# Fitting an antibody to an acidic face of a MarR regulator

The surface covered by this antibody was mostly helical and rich in glutamate and aspartate, with methionine, isoleucine, proline and tyrosine offering places to pack among the charges. It belonged to a MarR family transcriptional regulator from Halobacteria.

Target sequence: MPNSRRPIAPAEKNVLDHLEAYLEEPGDTDPLTREMAITYLAEQEIRPADARDIIEQLLLKGYLYEVGDEIRIPPRS

Starting antibody Fv: VH: EVQLVQSGAEVKKPGASVKVSCKASGYTFTDYVIHWVRQAPGQGLEWIGGILPAEGIAVYRRKFQGRVTMTADTSTSTVYMELSSLRSEDTAVYYCARRKTGINAFVWGQGTLVTVSS VL: DVQVTQSPSSLSASVGDRVTITCRSSQSLKDIYGKNLLSWYLHKPGKAPQLLIYEGSKRASGVPDRFSGSGSGTDFTLTISSLQPEDFATYYCMQTLRGRFTFGQGTKVEIK

Predicted structure:
Amino acid sequence: MPNSRRPIAPAEKNVLDHLEAYLEEPGDTDPLTREMAITYLAEQEIRPADARDIIEQLLLKGYLYEVGDEIRIPPRS
Amino acid sequence: EVQLVQSGAEVKKPGASVKVSCKASGYTFTDYVIHWVRQAPGQGLEWIGGILPAEGIAVYRRKFQGRVTMTADTSTSTVYMELSSLRSEDTAVYYCARRKTGINAFVWGQGTLVTVSS
Amino acid sequence: DVQVTQSPSSLSASVGDRVTITCRSSQSLKDIYGKNLLSWYLHKPGKAPQLLIYEGSKRASGVPDRFSGSGSGTDFTLTISSLQPEDFATYYCMQTLRGRFTFGQGTKVEIK
Repeated sequence: MPNSRRPIAPAEKNVLDHLEAYLEEPGDTDPLTREMAITYLAEQEIRPADARDIIEQLLLKGYLYEVGDEIRIPPRS
Repeated sequence: EVQLVQSGAEVKKPGASVKVSCKASGYTFTDYVIHWVRQAPGQGLEWIGGILPAEGIAVYRRKFQGRVTMTADTSTSTVYMELSSLRSEDTAVYYCARRKTGINAFVWGQGTLVTVSS
Repeated sequence: DVQVTQSPSSLSASVGDRVTITCRSSQSLKDIYGKNLLSWYLHKPGKAPQLLIYEGSKRASGVPDRFSGSGSGTDFTLTISSLQPEDFATYYCMQTLRGRFTFGQGTKVEIK
């Protein structure tokens, strides 16, 4: 069955892919706050203002969620 | 073009702190991480950490956690690195650096010699 | 905390020799695009580091073609096909995975 979540733009997919890669790295990973995500994405050549807006859209569309100040990716299935 | 201009040489005693500045120009200051790297005499290059001015959030190499603080002043386009509890092994040339757009390369500041001696 | 280890720590060679330096990472340096986040730098005393190779194998602008990079994932090699007198320097590999830098310990190349 198709996912009922609203489709995302290519730039939003790119950000999501970077954040998924960050969260999948083993071991000693810093918690992913919005500020840390924006910092990491800046090193991936995504401007902080754009990263901020895209993270908000991914949160609103349900591709990300927050527990306290920490960003997480919902499990599939 | 992108330029990074650092503060002048410092001489400090053990136990003191040093604060090195890096003034940026030629780009949107808040959009790029500024990194700090040092080289002690006879030693290799060592990354200390980096800061994104837009968020004011720094990431530090674990070795320096607890002794280093990086800050940014967006009104002057200046990043600061403060290293506390100085020891003689902290004697080094300290560089700020920014990643170039589109490649894994950096623009470097001119370097700041910090000497820690009695 | 990605570790990168260079080998050897120093070497002596004559002008015209082929020189090979290796860099090994504790984990894969590929990003989500499959690009290797590994660079090679030349460093001389009193100067800022100079980029030679980026993304594992791409020569930076203005770098002579005697410098080449190879490898992927965890194992990388810098090759100088015919050593010149100006190539006397210390060489570093550097990784930038996840926005953090780690330099190798450096390889000092001395001209005999």

All structures and binding outcomes here were predicted by computation, not measured. Residues labelled heavy or light belong to the antibody, numbered sequentially along each chain. Each candidate was built from, and compared with, the best design so far, called the template.

## The heavy-chain loops and the edge of light CDR3

The first candidate, heavy V33Y, scored far below the starting template. Valine had rested against target Glu43, and with tyrosine the model found no reliable pose. The ring may have been too large for the space.

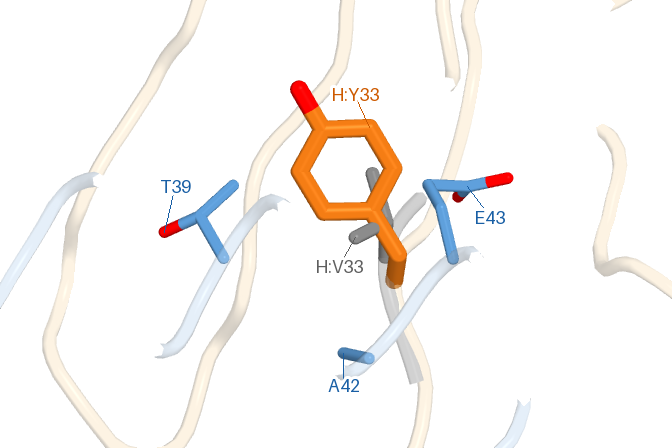
Heavy V33Y, with the old side chain in gray, the new one in orange, and target Thr39, Ala42 and Glu43 in blue. In every panel, a dashed line is a polar contact in that particular model; the text follows the consensus of the predictions, so the two can differ.

Heavy D31Y with heavy H35D was predicted to weaken binding sharply. Heavy Asp31 had touched target Pro48, and heavy His35 had hydrogen-bonded to target Glu43. An aspartate facing that glutamate could repel it, but the new pose was uncertain and neither substitution was isolated.

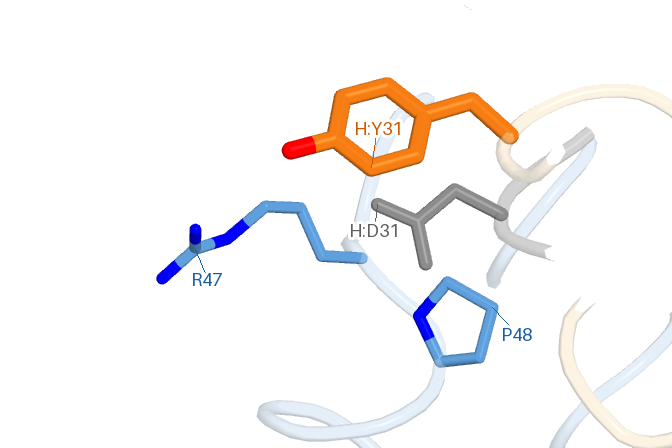
Heavy D31Y beside target Arg47 and Pro48.

Heavy E55I with light R100W scored above the template, and both were carried forward. Heavy position 55 traded contact with target Ile38 and a salt bridge to Arg52 for packing against Glu35. Light position 100 swapped its bridge to target Asp30 for contact with Thr39, and heavy Arg99 lost its bridge to target Glu45. Removing an acid near an acidic surface may have helped, though the gain belonged to the pair.

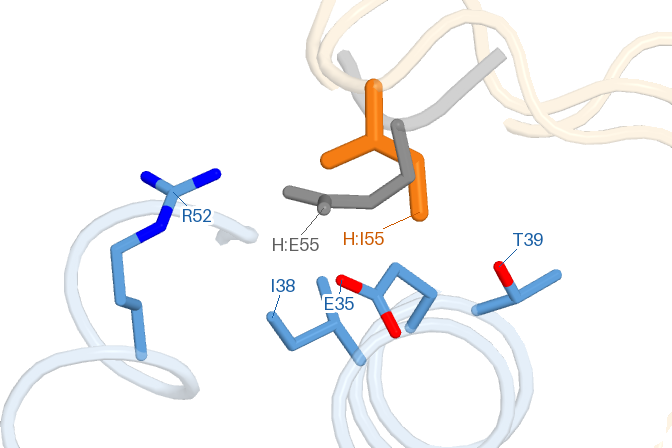
Heavy E55I among target Glu35, Ile38, Thr39 and Arg52.

A candidate combining heavy D31N and heavy I103L was much less likely to bind, by the model. In the new template, heavy Asp31 paired with target Arg47 and touched Pro48, while heavy Ile103 only grazed target Glu45. Conservative as both substitutions looked, no convincing complex emerged.

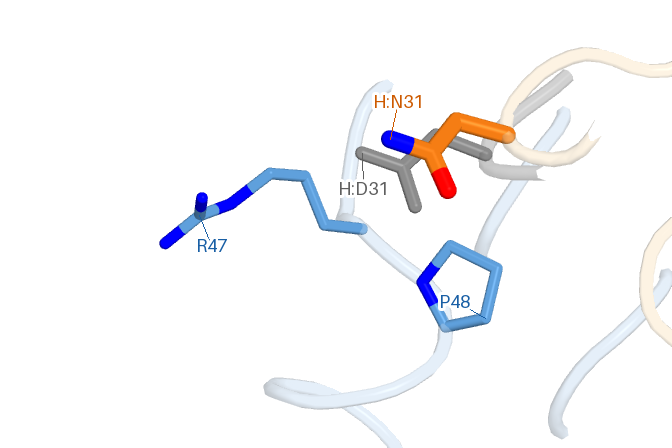
Heavy D31N near target Arg47 and Pro48.

Heavy G102D scored far below the template. Glycine's backbone had hydrogen-bonded to target Glu45, whereas aspartate held no lasting contact. Distant interactions also disappeared, including the bond from light Tyr33 to target His18. Charge repulsion or the loss of glycine's flexibility may have shifted the antibody.

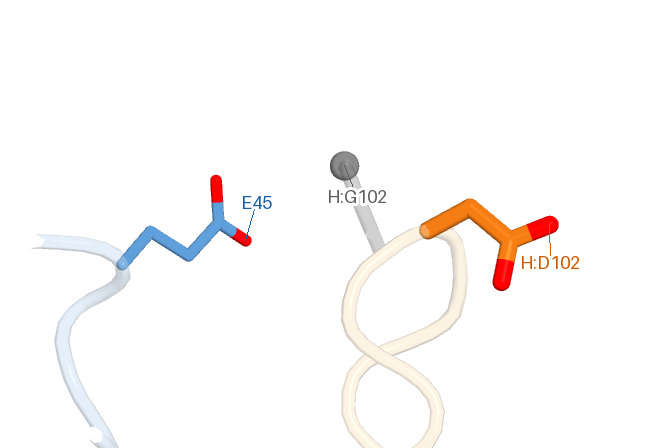
Heavy G102D next to target Glu45.

Predicted binding weakened with heavy D31G and heavy R99K together. Glycine gave up the contacts with target Arg47 and Pro48. Heavy Arg99 had held target Glu43 by a salt bridge and a hydrogen bond to its backbone; lysine leaned on Glu43 and bridged to Glu45 instead. Heavy Leu52 and Ala54 also lost packing, while heavy Val33 and Val59 gained some.

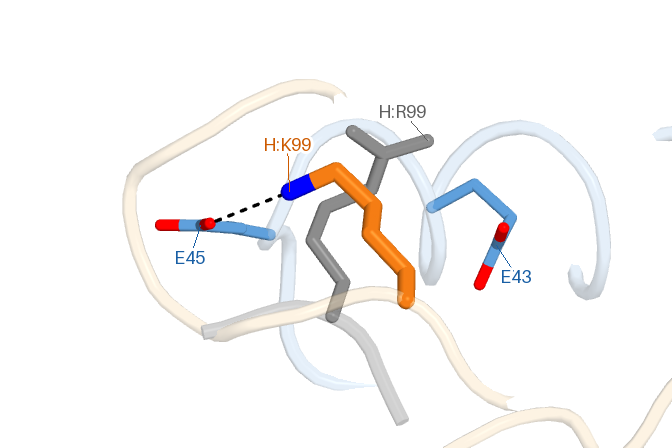
Heavy R99K with target Glu43 and Glu45.

## The light-chain loops and their heavy-chain neighbours

Pairing heavy R99K with light Y33D gave a candidate that scored below the template. Lysine kept the bond to the backbone of target Glu43 but not the salt bridge. Light Tyr33 had hydrogen-bonded to target Asn14 and His18 and lain against the histidine. The shorter aspartate did none of this, a plausible part of the cost.

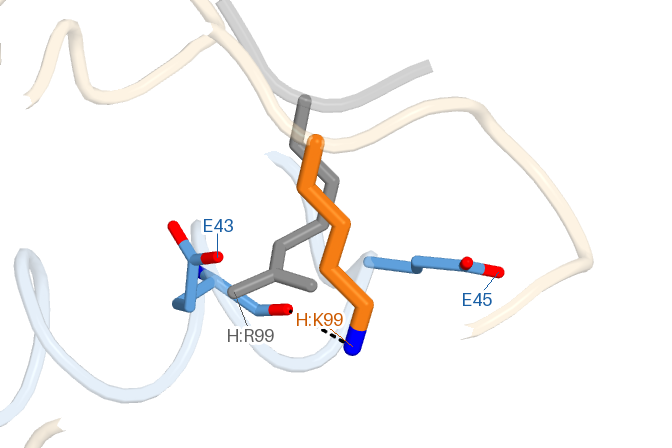
Target Glu43 and Glu45 around heavy R99K.

Heavy V33K plus light G99F made binding far less likely in the model. Heavy Val33 had sat against target Glu43, and light Gly99 had brushed target Tyr40, Glu43 and Gln44. Both replacements were bulkier, suggesting crowding, although there was no dependable pose to inspect.

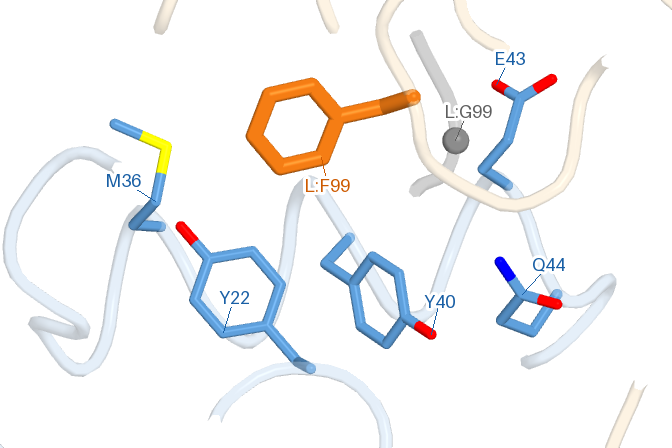
Light G99F amid target Tyr22, Met36, Tyr40, Glu43 and Gln44.

On its own, light R98S was predicted to weaken binding greatly. Arginine had stretched along target Tyr22 and Glu25, bonding to the tyrosine's backbone and pairing with the glutamate's charge. Short, neutral serine presumably could not do those jobs, and the antibody's placement became uncertain.

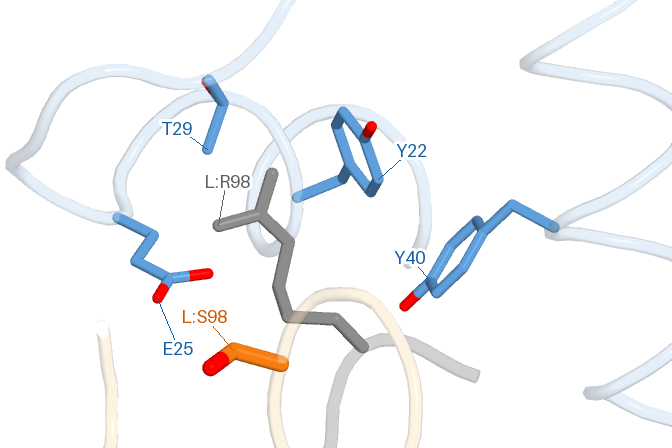
Light R98S laid onto the template's pose, with target Tyr22, Glu25, Thr29 and Tyr40.

Heavy R99N scored below the template. Asparagine still touched and hydrogen-bonded to target Glu43, but could not replace arginine's salt bridge, and light Arg98 lost its own bridge to target Glu25. Positive charge therefore seemed useful at heavy position 99.

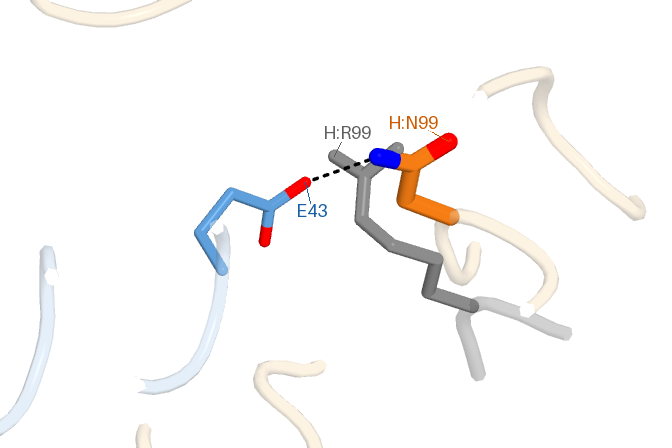
Heavy R99N facing target Glu43.

With heavy V33A and heavy I55L, the candidate was far less likely to bind, by the model. The original side chains had nestled against target Glu43 and Glu35, respectively. Trimming one and reshaping the other may have loosened the fit, but no trustworthy structure was available to show how.

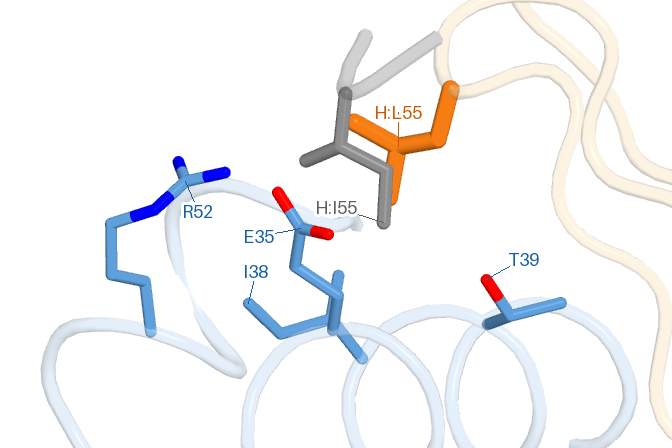
Heavy I55L near target Glu35, Ile38, Thr39 and Arg52.

Heavy A54K with light I32V also scored far below the template. Heavy Ala54 had met target Pro48, and light Ile32 had covered target Asp17 and His18. Lysine added length and charge at a small nonpolar contact, while valine shortened the reach. Either could have accounted for the unresolved pose.

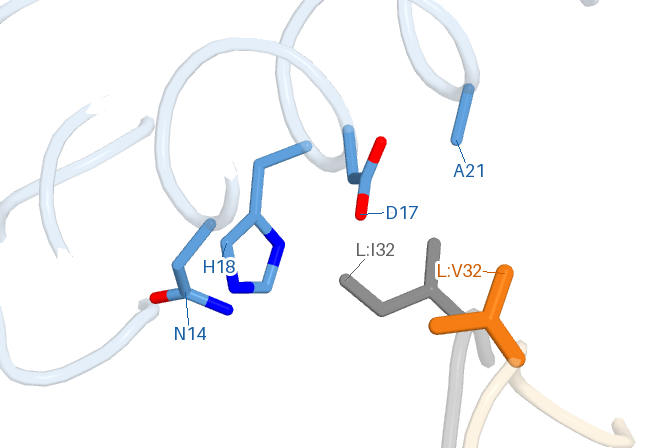
Light I32V laid onto the template's pose, with target Asn14, Asp17, His18 and Ala21.

## Heavy CDR3 and target Glu43 and Glu45

Heavy I55E with heavy R99K left predicted binding about the same, so the template stayed. The restored glutamate left target Glu35 to touch Pro48 and bridge to Arg52, while lysine moved the salt bridge at heavy position 99 from target Glu43 to Glu45. This hinted that the earlier losses involving lysine owed more to its partner substitutions.

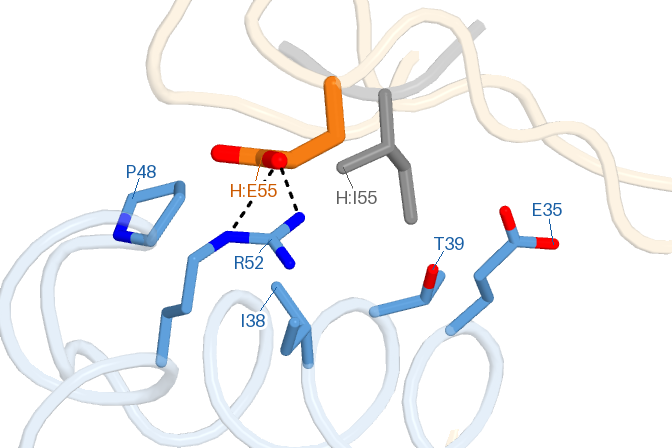
Heavy I55E with target Glu35, Ile38, Thr39, Pro48 and Arg52.

Heavy F106Y was predicted to strengthen binding and entered the template. Phenylalanine had hardly reached target Glu43, but tyrosine hydrogen-bonded to it. Heavy Arg99 gave up its bridge to that glutamate and settled against target Glu45. The added hydroxyl probably helped by supplying a polar partner from a ring already nearby.

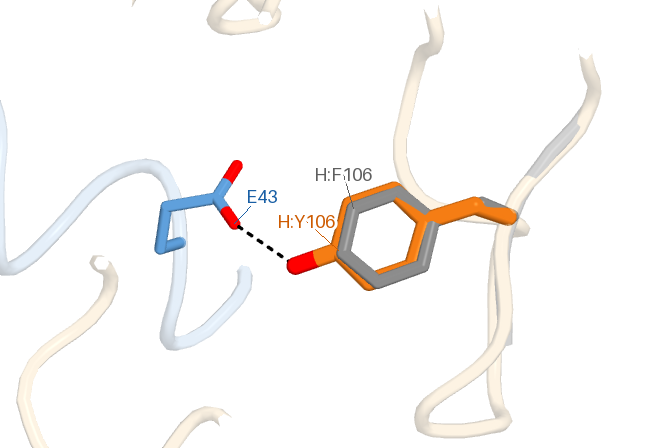
Heavy F106Y beside target Glu43.

Heavy K100L scored about level with this template and was not kept. Lysine and leucine alike only skimmed target Glu45. Some packing shifted elsewhere, but the position itself seemed to contribute little.

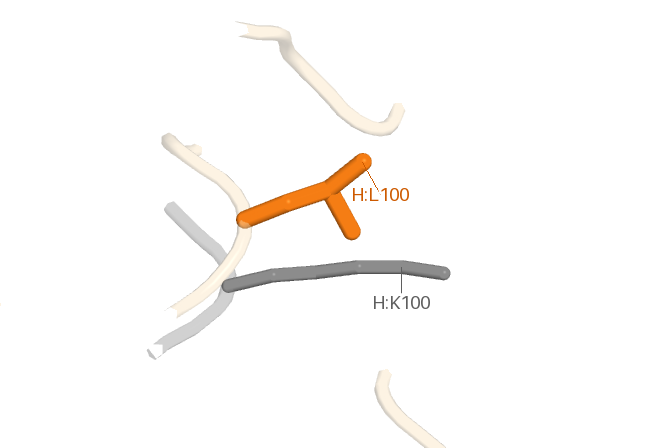
Heavy K100L, with no target residue close enough to draw.

Nor did heavy R99K with heavy N104Q appreciably change predicted binding, and the template stood. Lysine lost the bond to the backbone of target Glu43 but still touched that residue and preserved the bridge to Glu45. Neither amide at heavy position 104 engaged the target steadily.

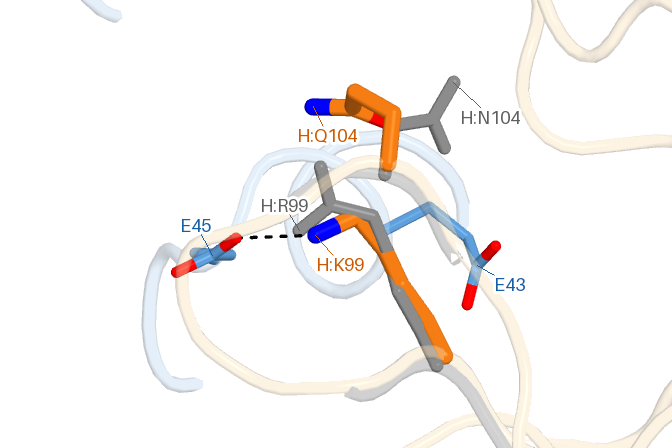
Heavy R99K and heavy N104Q with target Glu43 and Glu45.

## Heavy CDR1 and CDR2 along the target helices

Heavy D31I made the candidate much less likely to bind, by the model. Aspartate had lain against target Pro48, and isoleucine yielded no credible pose. That contact alone did not explain so large a drop, but this substitution showed that changing heavy Asp31 could be costly by itself.

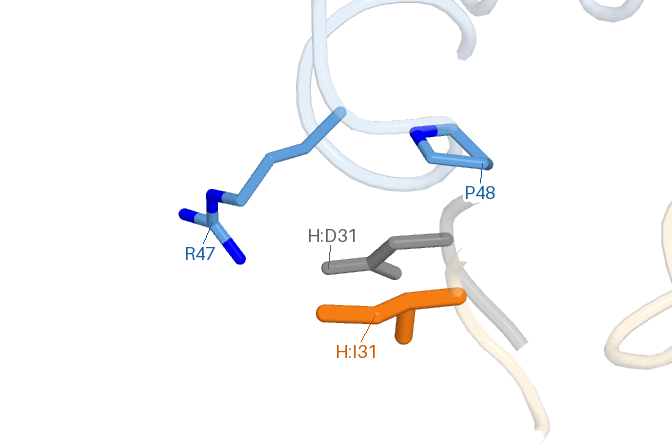
Heavy D31I laid onto the template's pose, near target Arg47 and Pro48.

Heavy I57F with light W100R scored above the template, and both were adopted. Where isoleucine had touched only target Glu35, phenylalanine spread across Glu35, Met36 and Thr39. Light position 100 released target Thr39 and regained its salt bridge to Asp30, while light Arg98 added contact with target Tyr40. The substitutions may have been complementary, with the ring taking over the threonine as arginine restored the charge pair.

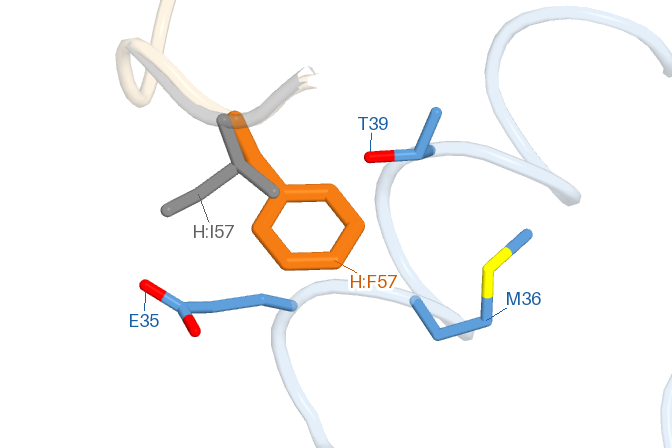
Heavy I57F against target Glu35, Met36 and Thr39.

## The whole interface

That candidate was the best overall, scoring far above the start with a confidently predicted interface. It carried heavy E55I, I57F and F106Y, and its light chain had returned to the starting sequence.

Final design: VH: EVQLVQSGAEVKKPGASVKVSCKASGYTFTDYVIHWVRQAPGQGLEWIGGILPAIGFAVYRRKFQGRVTMTADTSTSTVYMELSSLRSEDTAVYYCARRKTGINAYVWGQGTLVTVSS VL: DVQVTQSPSSLSASVGDRVTITCRSSQSLKDIYGKNLLSWYLHKPGKAPQLLIYEGSKRASGVPDRFSGSGSGTDFTLTISSLQPEDFATYYCMQTLRGRFTFGQGTKVEIK

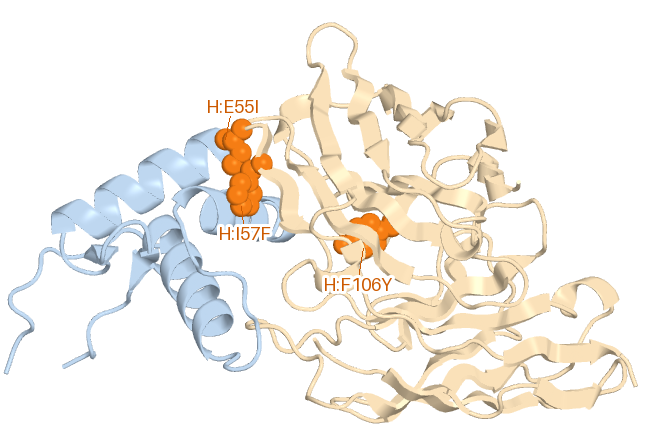
The final complex, with the target in pale blue, the antibody in pale orange and side chains that differ from the start as orange spheres.

The predictions favored hydrogen-bond donors and positive charges opposite the target's acids. Heavy His35 and Tyr106 served target Glu43, while a basic residue at heavy 99 and the backbone of heavy Gly102 served target Glu45. Light Arg98 supplied a long side chain along target Tyr22 and Glu25, and light Arg100 paired with target Asp30, although its benefit was never isolated.

Around these polar contacts, the favored design laid hydrophobic heavy Leu52, Ile55 and Phe57 along the target helix from Glu35 to Ala42. It kept aspartate at heavy 31 and alanine at heavy 54 beside target Pro48, compact valine at heavy 33, and light Ile32 and Tyr33 over target His18.

The clearest things to avoid, by the model, were a bulky ring at heavy 33, an acid at heavy 102, isoleucine in place of heavy Asp31, and short neutral residues at heavy 99 or light 98.